# Nanobody variants against the ribosomal silencing factor RsfS

Target, RsfS from Bacillota: MSSKSIEMAHKIANWIEEKKGQNIQILDISELSTLADYFVLASGSSNTQVQSIADFIEEKSAEYKFSLLRKEGYQTGQWILLDYSEVIVHIFQQEEREFYKLEHLWQDAKNIEYPQV

Starting nanobody (VHH), numbered sequentially along the chain: EVQVVESGGGLVQPGGSLRLSCAASGFTFSSDSTTIGWYRQAPGNQHERVAIILDGGKTIYPDSVKGRFTISRDNAKNTGYLQMNSLKSEDTAVYYCAAFVGDKFFGPYWGQGTQVTVSS

In silico complex, binder last:
């Protein structure tokens, strides 16, 4: 199994797609910040779907021995964060994503695989 | 809880200067973890980022304001700044601050905006 953070981000994005997550983006922030290499962003249509996507990511990431450092926001399902160190996963209900506009802050980041120019 | 509030907007004549402030609460600024951005929107235009200061201190400006606007932050005051010099009528807009709390990876947190009007 590869230890490269981009391979992790791609696997996570594929798992989100398998669970019907929407508006999937991988942002390469490695040249802009030292805090992480990639953000993986996605939307769910309900708090239940957001929770279901996060659960699936946790299950699959454990099979691949990815180390989850922390999980935030699970109980409300409005915005769930999964911290895998070099890769940070953000799963939103769409309303929360539109309100926070995380990708707009990081508009200089390169989009990988699920582009948004 | 993390919040940001903009201030310092107003009416100014062309060629004038304003200094906008972005006061944050609920976290402590640091060069290693805090990113601050300034954005503007005029009627009929899209949001435009006019400055960002990244964790580590790198700054980025679009050509439309480069040389006239300067972003900075004062970690002791938990406040970001946008110094706007040589203002033009085209700079008229609502200006918004956004702050990202890198050690929590949540955000950005946006203020409500402050109006800048450049008119003779």
């Amino acid at each position: 199994m590869s230890s490269k953070s981009i391979e992790m981000a791609h696997k996570i994005a594929n798992w989100i797609e398998e669970k019907k997550g929407q508006n999937i983006q991988i942002l390469d922030i490695s040249e802009l910040s030292t805090l992480a290499d990639y953000f993986v962003l996605a939307s769910g249509s309900s708090n239940t779907q957001v929770q279901s996507i996060a659960d699936f990511i946790e299950e699959k990431s454990a099979e691949y021995k990815f180390s989850l450092l922390r999980k935030e926001g699970y109980q409300t399902g409005q915005w769930i964060l999964l911290d895998y160190s070099e890769v940070i996963v953000h799963i939103f209900q769409q309303e929360e994503r539109e309100f926070y506009k995380l990708e707009h802050l990081w508009q200089d980041a390169k989009n990988i695989e699920y582009p948004q120019v | 809880e993390v919040q940001v509030v903009e201030s310092g907007g107003g009416l100014v004549q062309p060629g004038g200067s304003l200094r906008l402030s972005c006061a944050a609460s609920g976290f402590t600024f640091s060069s290693d973890s805090t990113t601050i951005g300034w954005y503007r929107q005029a009627p009929g235009n899209q949001h435009e980022r006019v400055a960002i200061i990244l964790d580590g201190g790198k700054t980025i400006y679009p050509d439309s304001v480069k040389g006239r606007f300067t972003i900075s932050r004062d970690n002791a005051k938990n406040t970001g700044y946008l110094q706007m010099n040589s203002l033009k009528s085209e700079d008229t807009a609502v200006y918004y601050c956004a702050a990202f709390v890198g050690d929590k990876f949540f955000g950005p947190y946006w203020g409500q905006g402050t109006q800048v009007t450049v008119s003779s």

All structures and binding effects described here were predicted by computation rather than measured.

## Round 1: P108L

Leucine replaced the binder's CDR3 proline, which rested against target Y100, K101, L102 and L105. Computed binding stayed about level, and the starting design remained the current lead.

The leucine lay against target W79 and L102. Binder Y39 and R49 gained contacts with target L105, and binder I60 with target D108, while binder F105 left target L35 and I88. These gains and losses may have cancelled out.

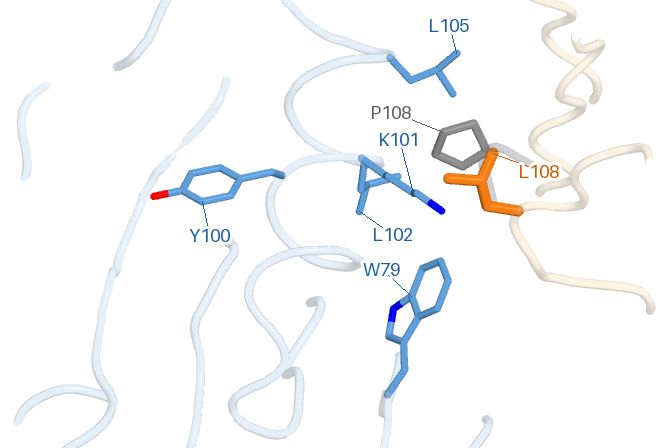
P108L, with the old side chain in gray, the new one in orange, and target W79, Y100, K101, L102 and L105 in blue. Each close-up shows one of several predicted models, with close polar atoms joined by dashes; the text follows the consensus of the predictions, so the two can differ.

## Round 2: I60L

Binder I60, in CDR2, only grazed target D108 and was changed to leucine. The calculation had no real preference, so the edit was not kept.

Leucine sat more fully against target D108, and binder W110 reached target K101. Exchanging hydrocarbon side chains of equal size probably mattered little beside a charged loop residue.

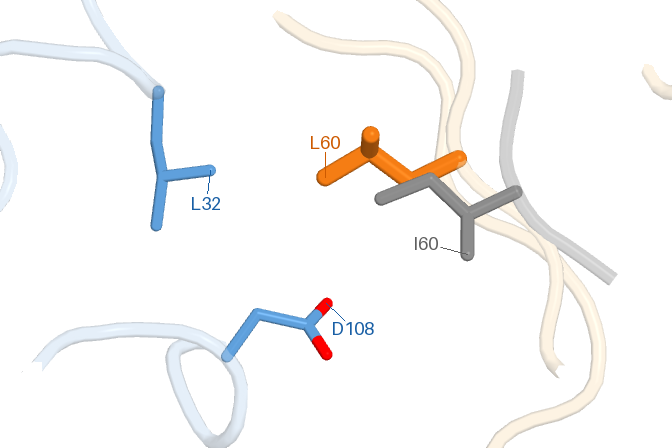
I60L beside target L32 and D108.

## Round 3: D55N

In CDR2, asparagine replaced an aspartate that hydrogen-bonded to target S33 and the T34 backbone and leaned on target S33 and L35. The edit was predicted to weaken binding and was dropped.

The variant could not be placed reliably on the target, so its contacts were unknown. Asparagine removes the charge and turns a hydrogen-bond acceptor into a donor, which may have matched this loop's hydroxyl and backbone NH groups less well.

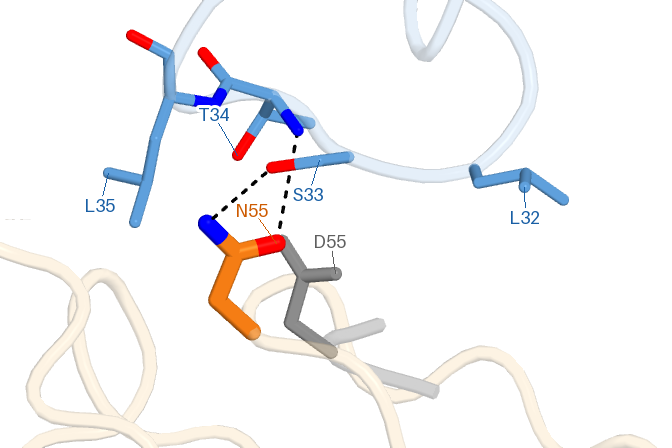
D55N with target L32, S33, T34 and L35.

## Round 4: L54I

The CDR2 leucine that touched target L32 became isoleucine. Predicted binding was essentially unchanged, and the starting design stayed on as the current lead.

Isoleucine met target S33 and W106 as well as L32. Binder I60 settled against target D108, but binder F106 lost target E72. Moving the branch point without adding bulk apparently offered no net benefit.

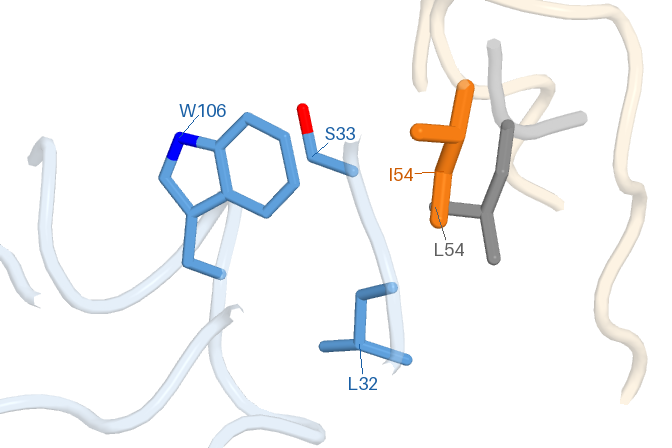
L54I among target L32, S33 and W106.

## Round 5: S33R

Arginine replaced binder S33, a CDR1 residue in marginal contact with target L35. Computed binding went up, and this variant became the current lead.

The arginine itself still only brushed target L35. Elsewhere, binder Y39 gained a hydrogen bond to the target H104 backbone, and binder W110 met target K101. The contacts at the edited position did not explain the gain.

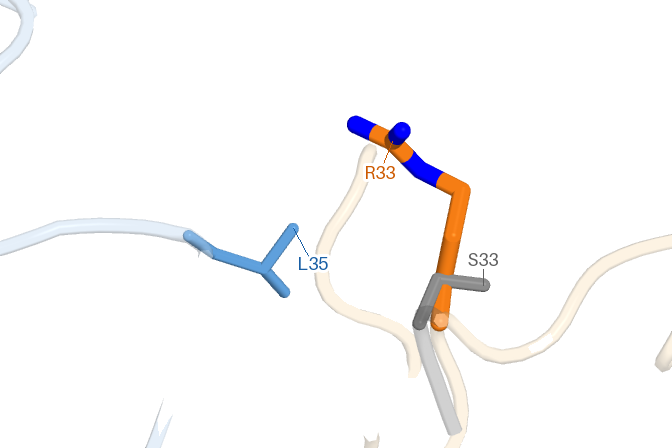
S33R next to target L35.

## Round 6: P108L

With S33R in place, leucine was substituted for binder P108, which lay against target Y100, K101, L102 and L105. The variant was expected to be a weaker binder than the current lead and was set aside.

Leucine contacted target W79 and K101, and binder R49, F100 and F106 picked up contacts. However, binder Y39 lost its bond to the target H104 backbone, and binder D55 and F105 came away from target L35. Those losses may have outweighed the gains.

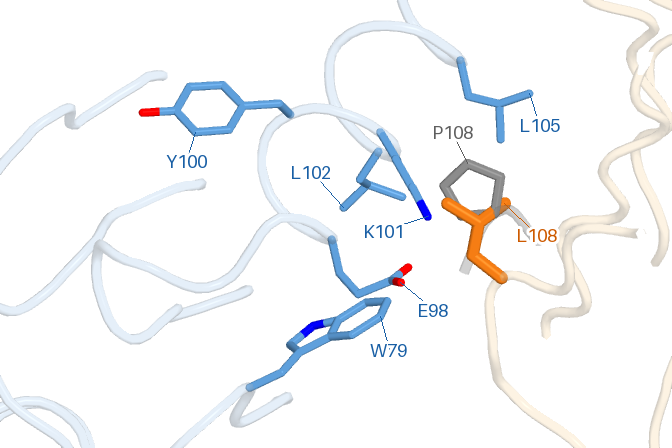
P108L with target W79, E98, Y100, K101, L102 and L105.

## Round 7: I52W/I60M

Two CDR2 isoleucines changed together: binder I52, which skimmed target L105 and D108, and binder I60, which rested on target D108. The pair was strongly disfavored by the calculation, leaving the current lead unchanged.

No dependable model of the complex emerged. Tryptophan may have been too bulky for the space beside the target's loop, but neither edit was tested alone, so the cause remained open.

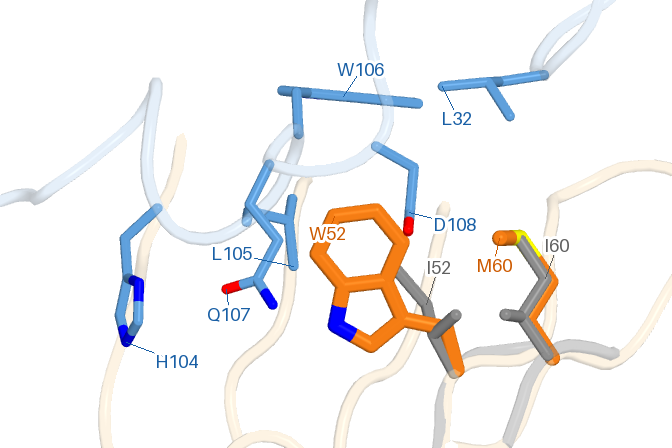
I52W/I60M laid onto the earlier design's pose, with target L32 and H104 through D108.

## Round 8: L54F/G56S

In CDR2, phenylalanine replaced binder L54, which touched target L32, and serine replaced binder G56, which had no consistent partner. Together they were predicted to strengthen binding, and both joined S33R in the current lead.

The phenylalanine lay against target L32 and W106, and the serine hydrogen-bonded to the L32 backbone. Binder K58 also reached target L32, while binder R33 bonded to the target T34 backbone and settled against L35. Binder D55 and F105 lost target L35, and F105 also left target F39. Aromatic packing and new backbone bonds plausibly secured the target's L32–L35 loop, although this round could not divide the credit between the edits.

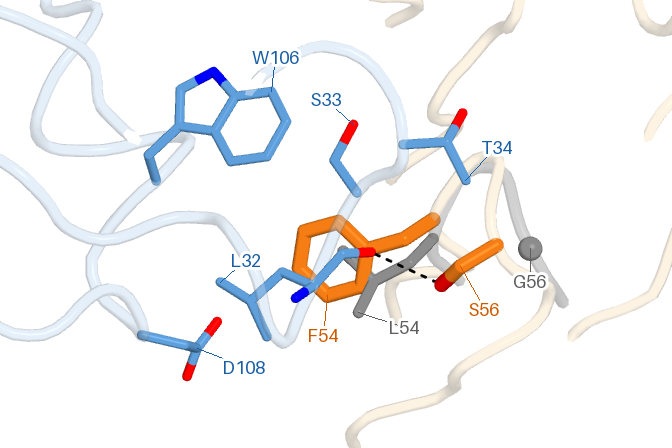
L54F/G56S with target L32, S33, T34, W106 and D108.

## Round 9: G102R

Binder G102, in CDR3, hydrogen-bonded through its backbone to target R70 and was changed to arginine. Computed binding fell sharply, so glycine stayed.

The arginine kept that bond, formed a salt bridge with target D83, and engaged target L35 through packing and a backbone hydrogen bond. It also brought a positive charge close to target R70, while binder R33 lost target L35 and binder F106 shifted from target W79 to F39 and I88. Repulsion and rearrangement probably cost more than the salt bridge returned.

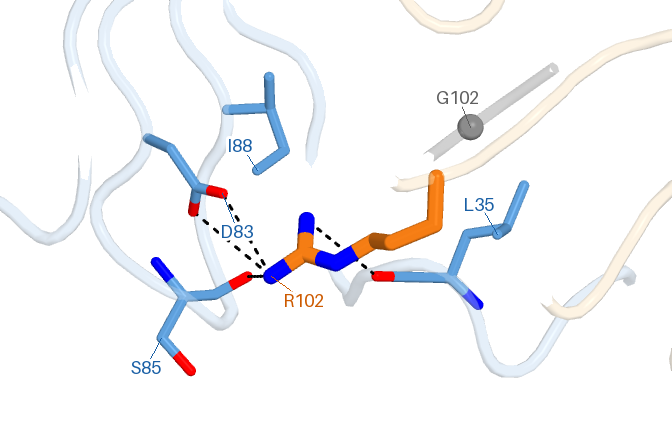
G102R with target L35, D83, S85 and I88.

## Round 10: S56E

Glutamate replaced the binder serine that hydrogen-bonded to the backbone of target L32. The calculation disfavored the edit, and it was not carried forward.

The glutamate touched target T34 instead, and binder D55 lost its bond to the T34 backbone. Binder F105 and P108 gained some packing, but apparently too little to compensate. A likely reason was that glutamate cannot donate a hydrogen bond as serine does, and it put another negative charge beside binder D55.

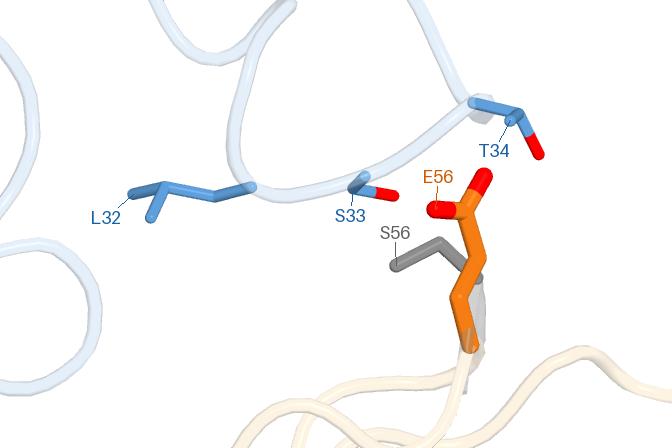
S56E beside target L32, S33 and T34.

## Round 11: F106I

The CDR3 phenylalanine lying against target E72 and W79 became isoleucine. The variant was expected to bind about as well as the current lead, which was retained.

Isoleucine made only glancing contact with target W79. Meanwhile, binder F105 regained target L35 and F39, and binder R33 added a hydrogen bond to target T34. These contacts may have made up for the missing ring.

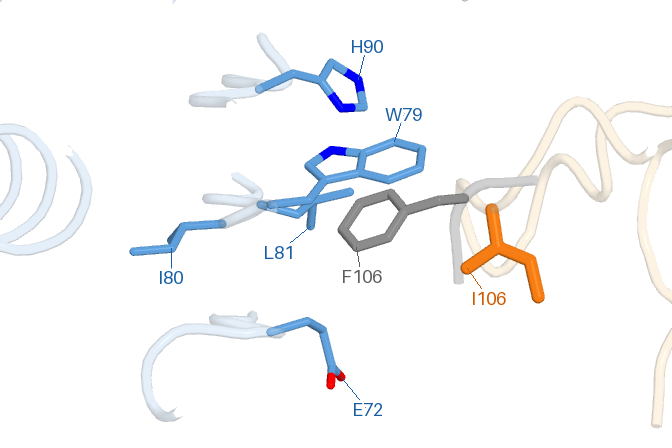
F106I with target E72, W79, I80, L81 and H90.

## Round 12: R33Y

Tyrosine replaced binder R33, which hydrogen-bonded to the target T34 backbone and leaned on target L35. This was predicted to weaken binding, and arginine was kept.

Tyrosine preserved the packing on target L35 but not the hydrogen bond. That loss may have contributed, although arginine had been favored over serine before the bond appeared. Its charge or flexibility could therefore have mattered too.

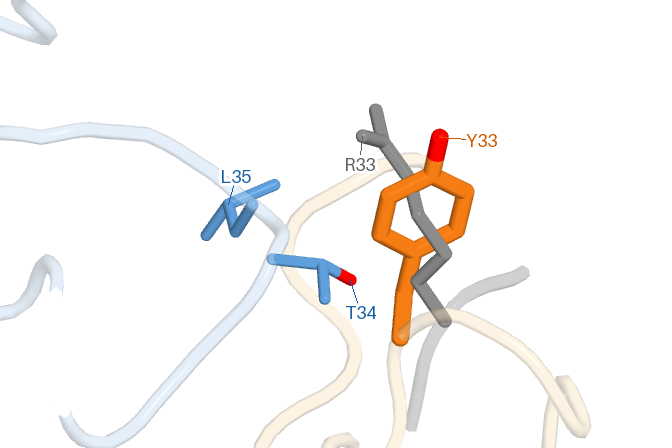
R33Y next to target T34 and L35.

## Round 13: S56G/I60F

Binder S56, bonded to the target L32 backbone, reverted to glycine, while binder I60, resting on target D108, became phenylalanine. Computed binding went down, and neither edit was adopted.

Glycine scarcely reached target L32, whereas the new ring touched both L32 and D108. Binder K58 moved from target L32 to the E31 backbone, and binder F54 gained contact with target D108. Losing the serine's hydrogen bond would fit the S56E result, but the bulkier residue at binder position 60 could also have been responsible.

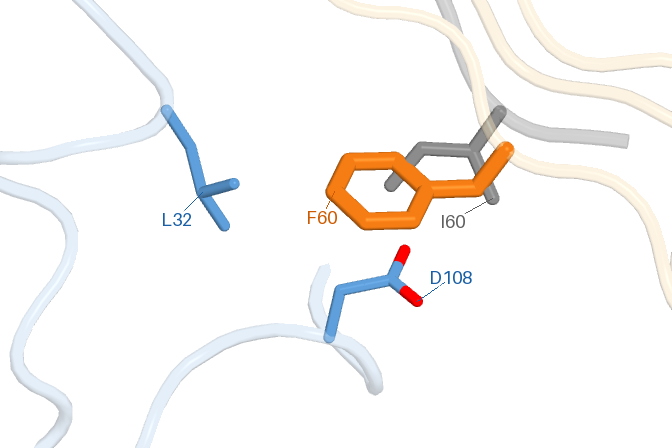
I60F with target L32 and D108.

## Round 14: P108L

Leucine replaced binder P108 in the S33R/L54F/G56S background, where the proline had only a faint contact with target L105. The variant was expected to be a stronger binder and became the current lead.

Leucine lay against target W79 and K101, with no contacts lost elsewhere. In rounds 1 and 6, the same edit had removed a well-packed proline and disturbed other binder residues. Here there was little to give up, which probably let the new packing count as a net gain.

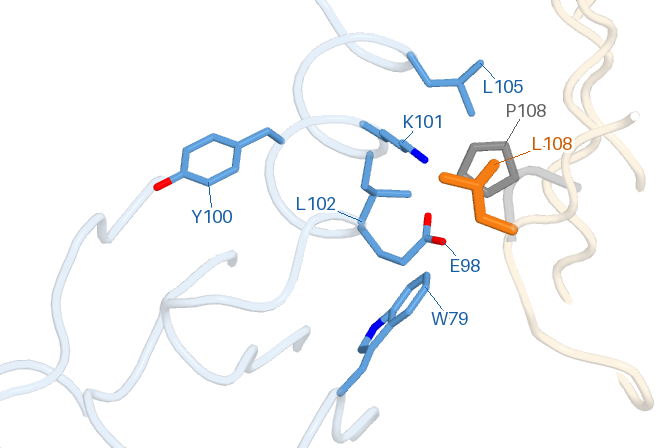
P108L among target W79, E98, Y100, K101, L102 and L105.

## Round 15: G37A

Binder G37, a CDR1 glycine just within reach of target L105, became alanine. The calculation favored this edit, and it was added to the current lead.

Alanine's contact with target L105 was still marginal. Nearby, binder Y39 gained a hydrogen bond to target H104 and gave up its packing on L105. The benefit may have been indirect, with the methyl group steadying the binder's backbone or nudging Y39.

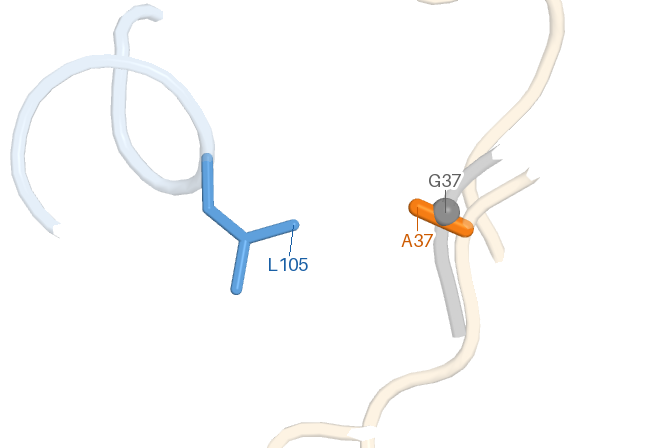
G37A beside target L105.

## Round 16: K58R

Arginine replaced the CDR2 lysine that ran alongside target L32. Computed binding hardly moved, and the current lead kept its lysine.

Arginine held on to target L32 and added a hydrogen bond to the target E31 backbone. Such a bond may bring little if it merely replaces one made with water.

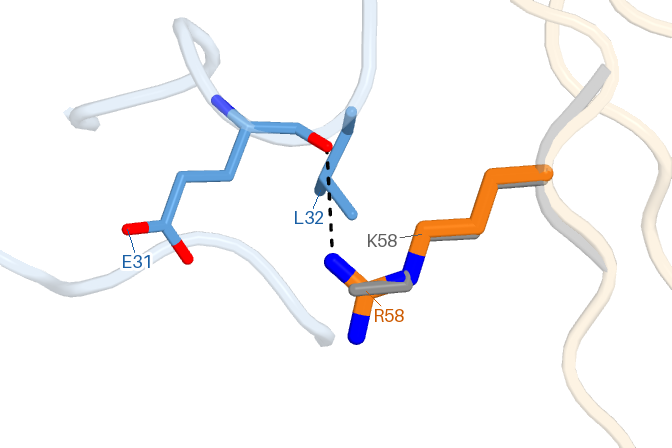
K58R with target E31 and L32.

## Round 17: F54E

Binder F54, seated against target L32 and W106, was changed to glutamate. The edit was predicted to weaken binding greatly and was rejected.

Glutamate touched the same residues and hydrogen-bonded to target W106. Binder T35 also reached W106, while binder F100 lost target F39. Leucine, isoleucine and phenylalanine had all been tolerated here, so the likely penalty was stripping water from a charged group between hydrophobic side chains.

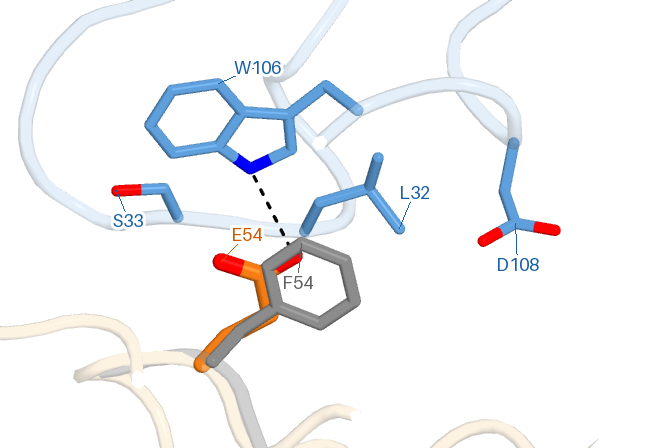
F54E among target L32, S33, W106 and D108.

## Final design: S33R/G37A/L54F/G56S/P108L

The best design overall came from round 15 and was expected to be a far stronger binder than the starting nanobody. Its interface was modelled with confidence.

Final sequence: EVQVVESGGGLVQPGGSLRLSCAASGFTFSSDRTTIAWYRQAPGNQHERVAIIFDSGKTIYPDSVKGRFTISRDNAKNTGYLQMNSLKSEDTAVYYCAAFVGDKFFGLYWGQGTQVTVSS

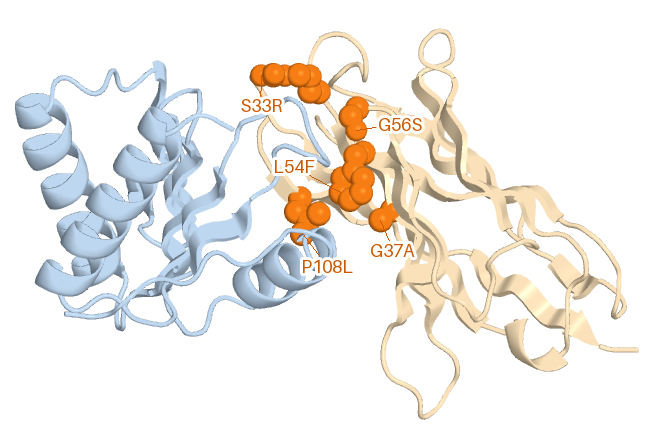
The whole final complex, with the target in pale blue, the binder in pale orange, and side chains that differ from the start as orange spheres.

## What RsfS wants from a binder

At the target's L32–L35 loop, the predictions favored hydrogen bonds backed by hydrophobic packing. The preferred binder residues were aspartate at 55 for target S33 and T34, a small donor such as serine at 56 for the L32 backbone, and arginine at 33 for T34 and L35. Binder position 54 called for a hydrophobic side chain against target L32 and W106, with phenylalanine favored in combination with S56. Lysine and arginine served about equally at 58.

On the target's strands and helix, the modelled interface relied largely on nonpolar packing. Binder F100, never varied, lay among target L35, F39, W79, L102, L105 and W106. Binder position 106 accepted phenylalanine or isoleucine, alanine was preferred to glycine at 37, and leucine at 108 helped only where proline had lost most of its contacts. Unedited residues added polar links: binder Y39 to target H104, binder R49 to target D108, and the binder D103 backbone to target R70.

The calculations argued against glutamate at binder positions 54 and 56, asparagine at 55, tyrosine at 33, and arginine at 102 near target R70. They also disfavored the pairs I52W/I60M and S56G/I60F. A new hydrogen bond or salt bridge was not enough to raise predicted binding when it came with a charge in apparently unsuitable surroundings.